Mutating a nanobody against an archaeal MobA-like NTP transferase domain

The surface in question is a helix, a short loop and the strand that follows, on a MobA-like NTP transferase domain-containing protein from Archaea. The binder is a 124-residue nanobody. All structures and outcomes here come from computation, not from experiments.

Target sequence: MSHNVPAVILAAGSSERLGQPKALVNFNGETLIKMAVRQLKDSGCETIVIVTNSDLSFDILSESKGATVVINPAPENGRTGSIHCGLMSLGTENGKMPKRVLIVPVDRCGWTVETVLQLLEQYSSCSPKPAGHPLLLCGKDIEAVMASLPDIPLRDIVGFSTIDAPGIFLNIDTPEDLERLL

Starting nanobody: QVQLVESGGGSVQAGGSLRLSCAASGSTISDMLMAWFRQAPGKGREGVAVIFRSSLYADAVKGRFTISQDNAKNTLYLQMNSLKPEDTAMYYCAASSNFIIIDFDNLDKSMDYWGQGTQVTVSS

Numbering is sequential along each chain, not an antibody scheme. The target's helix presents Ser54, Phe58, Leu61 and Ser62, the loop spans Lys65 to Ala67, and the strand runs from Thr68 to Ile71. Mutations are always in the nanobody, which starts without a reliable predicted pose.

Step 1 combines Ile51Leu/Ser54Asn in CDR2 with Ile102Lys in CDR3, and the modelled interface is essentially unchanged. Neither version settles on the target, so no contacts can be compared, and the starting design stays.

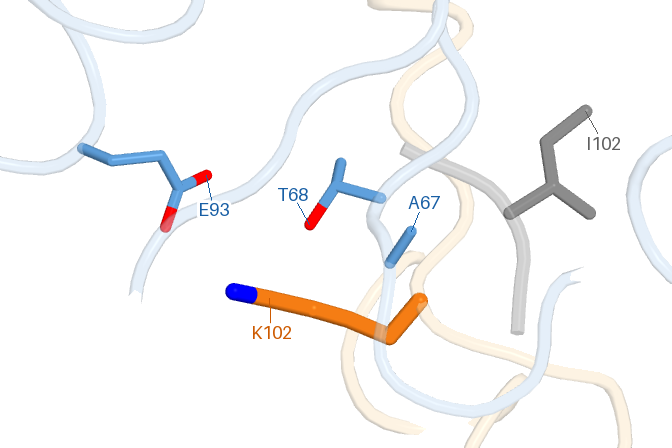
Ile102Lys near target Ala67, Thr68 and Glu93, with the old binder laid onto the new pose, the old side chain gray, the new one orange and target residues blue. Each close-up shows one of several predicted models, with close polar atoms joined by dashes; a bond that most other predictions lack is treated as absent in the text.

Step 2, Asn106Arg in CDR3, is computed to be about neutral. The long arginine grazes target Thr68, where the asparagine had no dependable placement, but it brings no clear gain and is dropped.

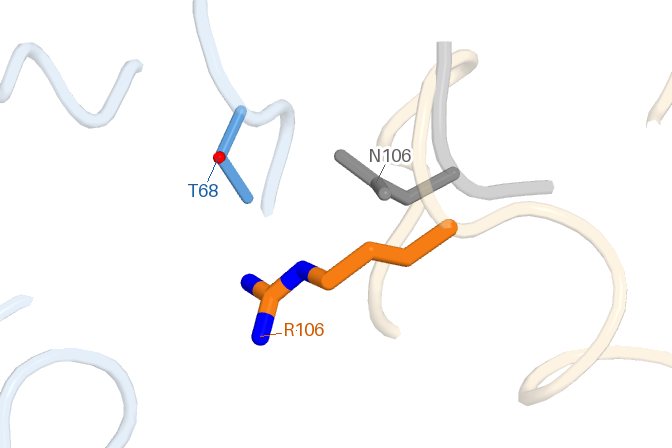
Asn106Arg beside target Thr68.

Step 3 is Asp59Tyr/Ile100Phe/Asp103Tyr, and the modelled interface deteriorates. Three aromatic rings enter CDR2 and CDR3 and two negative charges leave, with no trustworthy pose to show which change matters.

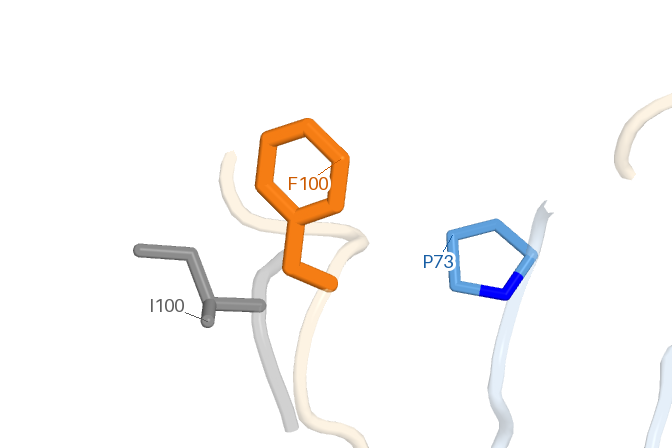
Ile100Phe near target Pro73, with the old binder laid onto the new pose.

With Arg53His/Ile102Met in step 4, the modelled interface stays much the same. A shorter side chain in CDR2 and a more flexible hydrophobic one in CDR3 leave the nanobody's placement uncertain, and neither is kept.

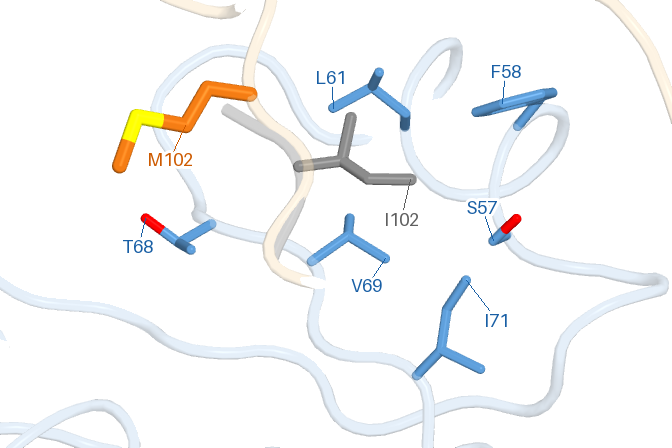
Ile102Met with target Ser57, Phe58, Leu61, Thr68, Val69 and Ile71.

Step 5, Ser54Tyr/Phe99Met, is computed to be unfavorable. CDR2 gains a ring and CDR3 loses one, but the pose remains unresolved and contacts offer no explanation.

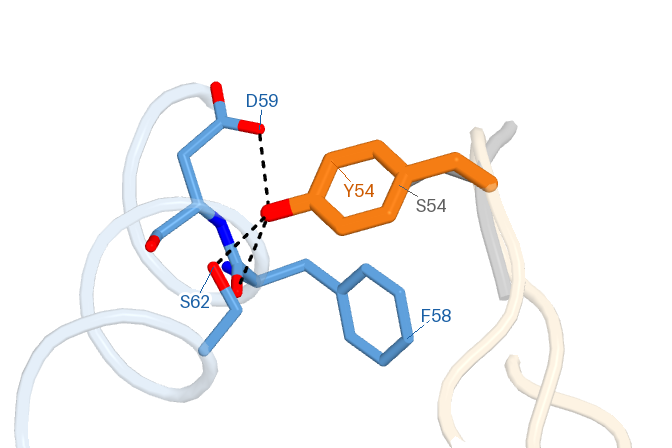
Ser54Tyr near target Phe58, Asp59 and Ser62, with the old binder laid onto the new pose.

In step 6, Phe52Ser/Ile101Phe/Phe104Tyr makes the modelled interface deteriorate. This strips a ring from CDR2 and adds bulk to CDR3, again without a credible pose to interpret.

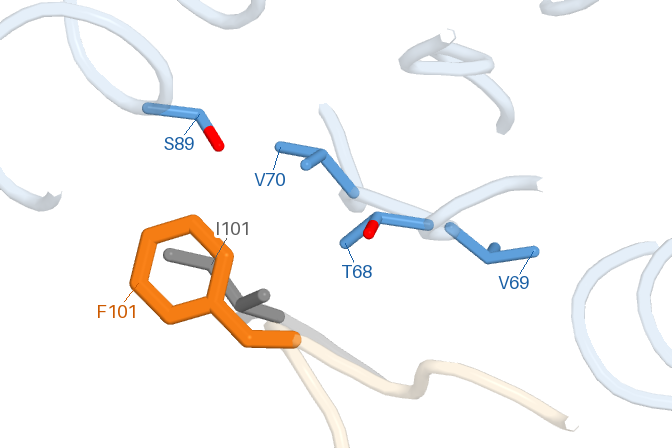
Ile101Phe with target Thr68, Val69, Val70 and Ser89.

Step 7 tries Val50Phe/Leu56Tyr/Ile102Phe, which is computed to be unfavorable. Three aliphatic side chains across CDR2 and CDR3 become aromatic, yet no defined pose emerges. The starting design is still the best design so far.

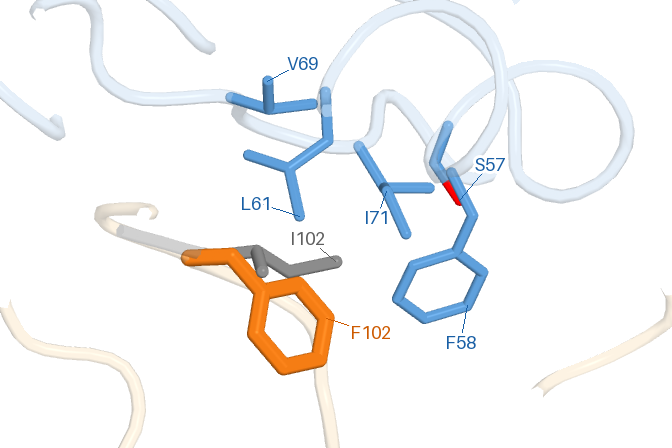
Ile102Phe with target Ser57, Phe58, Leu61, Val69 and Ile71.

Step 8 makes Ile101Thr/Asp103Asn in CDR3, and the modelled interface improves greatly. A defined pose now appears. The nanobody's Asn103 hydrogen-bonds to target Thr68 and rests against it, while its Thr101 lightly brushes target Thr68, Val69 and Val70. The backbone of nanobody Ile100 also hydrogen-bonds to that of target Ile71, placing CDR3 along the strand.

Threonine keeps isoleucine's strand-friendly branching in a smaller, more polar form, and asparagine replaces a charge with an amide that can donate as well as accept hydrogen bonds. Either could help, and the two are not tested separately. Both are carried forward.

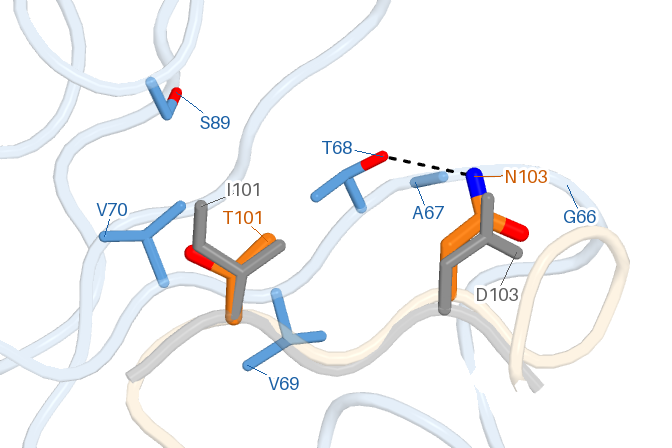
Ile101Thr/Asp103Asn with target Gly66, Ala67, Thr68, Val69, Val70 and Ser89.

Step 9, Ile100Pro/Asn103Tyr/Phe104Trp in CDR3, is computed to be strongly unfavorable. The defined pose disappears, taking with it the hydrogen bonds to target Ile71 and Thr68 and the faint contact of nanobody Phe104 with target Leu61. Proline has no backbone NH and fits strands poorly, and tyrosine cannot copy asparagine's short reach. Both are plausible culprits, though no mutation is isolated.

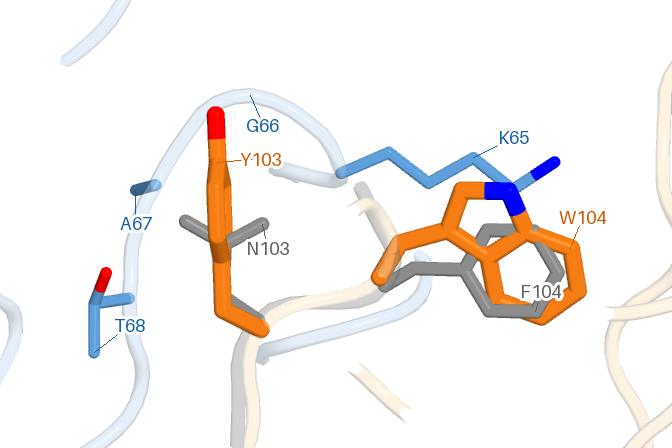
Asn103Tyr/Phe104Trp with target Lys65, Gly66, Ala67 and Thr68.

Step 10 is Arg53Phe in CDR2, and the modelled interface deteriorates sharply. The arginine only skims target Ser54 and Asp55, yet with phenylalanine the placement becomes unreliable. Such light contacts hardly explain the loss, although a positive charge near target Asp55 may help in this design.

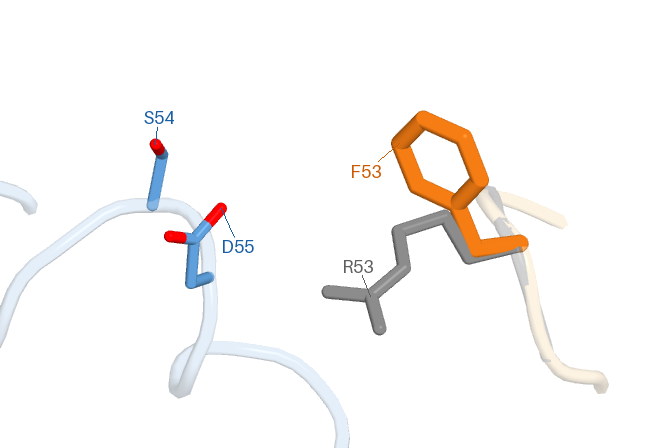
Arg53Phe near target Ser54 and Asp55, with the variant laid onto the earlier design's pose.

Arg53Leu, step 11, is computed to be highly unfavorable. The same glancing contacts vanish along with the pose. Since a smaller hydrophobic residue also fares badly, ring size alone is unlikely to be the problem, and the step 8 design stays.

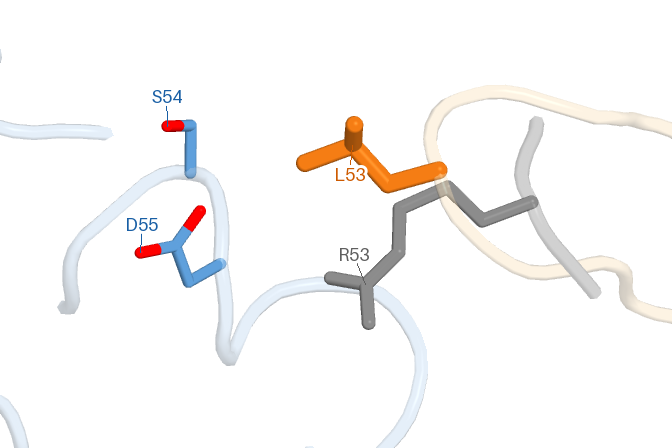
Arg53Leu with target Ser54 and Asp55.

Step 12 brings Arg53Phe/Ser54Gly/Phe104Trp, and the modelled interface improves. The nanobody's Phe53 now lies against target Ser54, Phe58 and Ile71, a largely hydrophobic site suited to a ring. Its Gly54, like the serine before, only grazes target Phe58. Its Trp104 trades a faint contact with target Leu61 for packing on Lys65, whose long side chain can lie along an indole.

Elsewhere, nanobody Leu56 gains packing on target Lys65, and nanobody Tyr57 gains a backbone hydrogen bond to it. The nanobody's Leu33 and Leu56 stop packing on target Phe58, and its Phe99 on target Ile71. Because Arg53Phe alone is harmful, its effect evidently depends on one or both companions. Perhaps glycine lets CDR2 bend to seat the ring. All three mutations enter the best design so far.

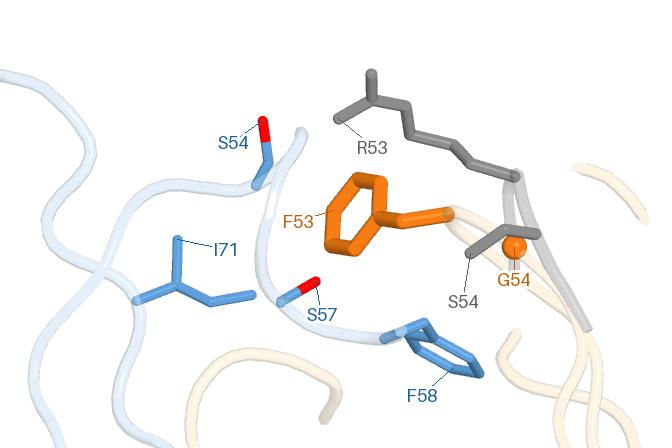
Arg53Phe/Ser54Gly with target Ser54, Ser57, Phe58 and Ile71, with the old binder laid onto the new pose.

Under Ile51Leu/Leu56Ala/Ile102Thr in step 13, the modelled interface deteriorates badly, and the pose is lost. In CDR2, Ile51 had only a marginal contact with target Phe58, but Leu56 was packed on target Leu61, Ser62 and Lys65. In CDR3, Ile102 sat against target Phe58 and Leu61, with a backbone hydrogen bond to target Val69. Alanine and threonine probably leave this greasy face of the helix poorly covered, though the blame cannot be divided.

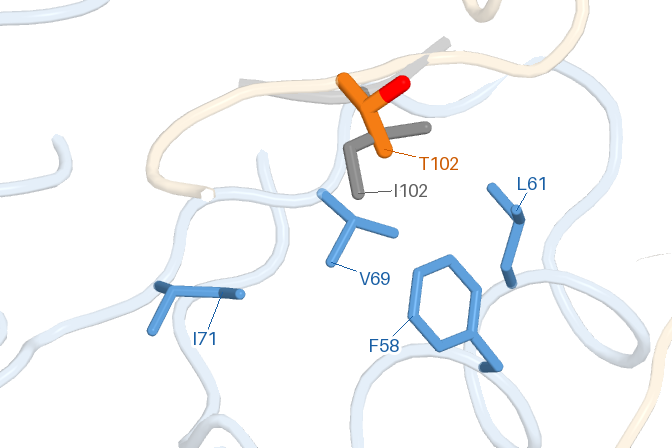
Ile102Thr with target Phe58, Leu61, Val69 and Ile71.

Step 14, Asn103Met in CDR3, is computed to be very unfavorable. The hydrogen bond to target Thr68 goes, and so does any dependable pose. Methionine lacks the amide, and this single change suggests that a short, neutral, polar side chain matters here, in keeping with the poor results of both tyrosine variants.

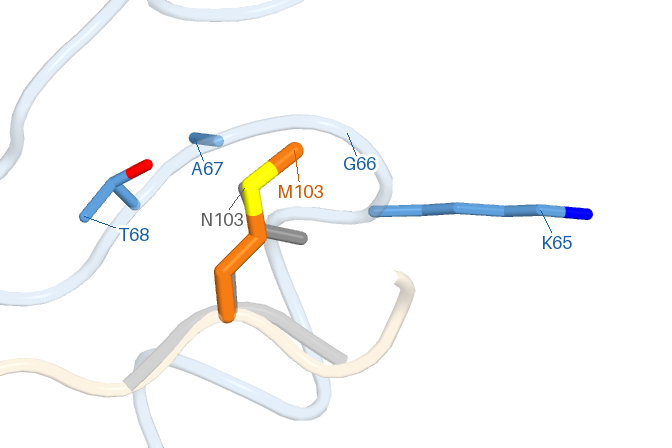
Asn103Met with target Lys65, Gly66, Ala67 and Thr68.

Step 15 introduces Asp59Ile/Ile100Lys/Asp105Gln, and the modelled interface deteriorates steeply. In CDR2, Asp59 had a salt bridge with target Lys65. In CDR3, Ile100 had its backbone bond to target Ile71, and Asp105 just reached target Lys65 and Gly66. The variant has no reliable placement. Removing two acids near a lysine while adding a positive charge is a likely cause, but the individual effects are unknown.

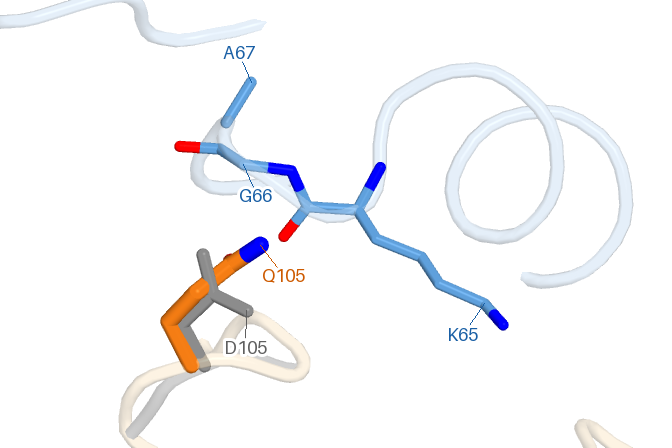
Asp105Gln near target Lys65, Gly66 and Ala67, with the variant laid onto the earlier design's pose.

Step 16 is Phe52Gly in CDR2, and the modelled interface improves markedly. The phenylalanine packed on target Phe58, whereas glycine scarcely reaches it, and nanobody Val50 loses its packing there too. In exchange, nanobody Leu56 returns to target Phe58, Ile100 packs on target Ile71, and Trp104 gains a backbone-to-backbone hydrogen bond with target Lys65. The ring may have kept both loops from settling, or glycine's flexibility may help. Serine here was tried only with other mutations in the unposed starting design, so it cannot decide the question. Phe52Gly is kept.

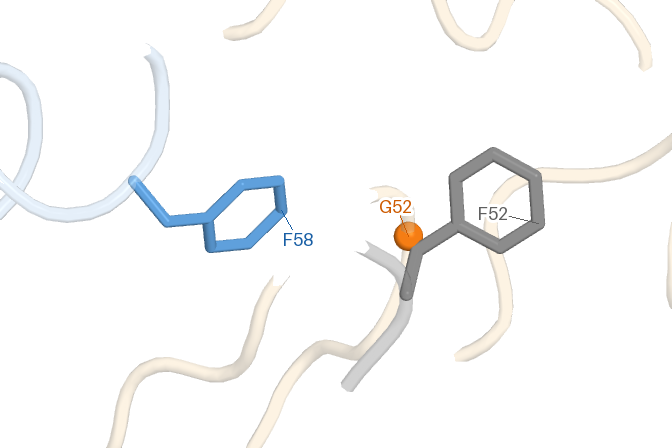
Phe52Gly beside target Phe58.

The best design overall carries Phe52Gly/Arg53Phe/Ser54Gly/Ile101Thr/Asp103Asn/Phe104Trp. Its modelled interface improves greatly on the start and is predicted with confidence.

Final nanobody: QVQLVESGGGSVQAGGSLRLSCAASGSTISDMLMAWFRQAPGKGREGVAVIGFGSLYADAVKGRFTISQDNAKNTLYLQMNSLKPEDTAMYYCAASSNFITINWDNLDKSMDYWGQGTQVTVSS

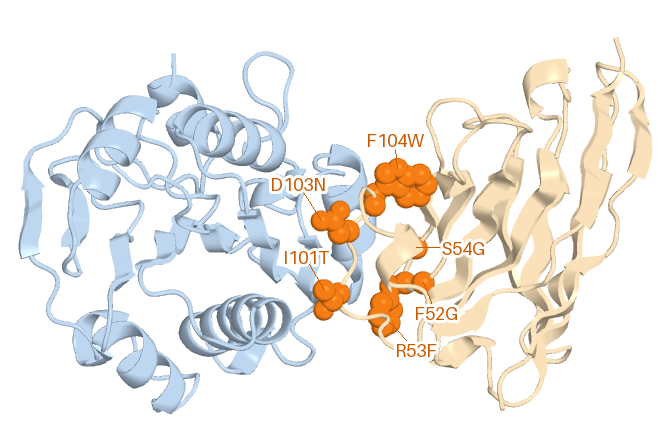
The whole final complex, with the target pale blue, the nanobody pale orange and the side chains that differ from the start as orange spheres.

For this target, the predictions favor hydrophobic cover over Phe58, Leu61 and Ile71, supplied by the nanobody's Phe53, Leu56, Ile100 and Ile102, with glycines flanking Phe53. They favor a CDR3 that follows the strand, pairing the backbones of nanobody positions 100 and 102 with target Ile71 and Val69. Nanobody Thr101 accompanies that arrangement, and Asn103 gives target Thr68 a compact hydrogen-bonding partner. Target Lys65 is met by an acid at nanobody position 59 and by packing from Leu56 and Trp104.

In the nanobody, the predictions argue against methionine at 103, phenylalanine at 52 in the final setting, and a hydrophobic residue at 53 without the accompanying changes. Less certainly, since these come from combined mutations, they discourage proline or lysine at 100, tyrosine at 103, smaller side chains at 56 and 102, and removal of the acids near target Lys65.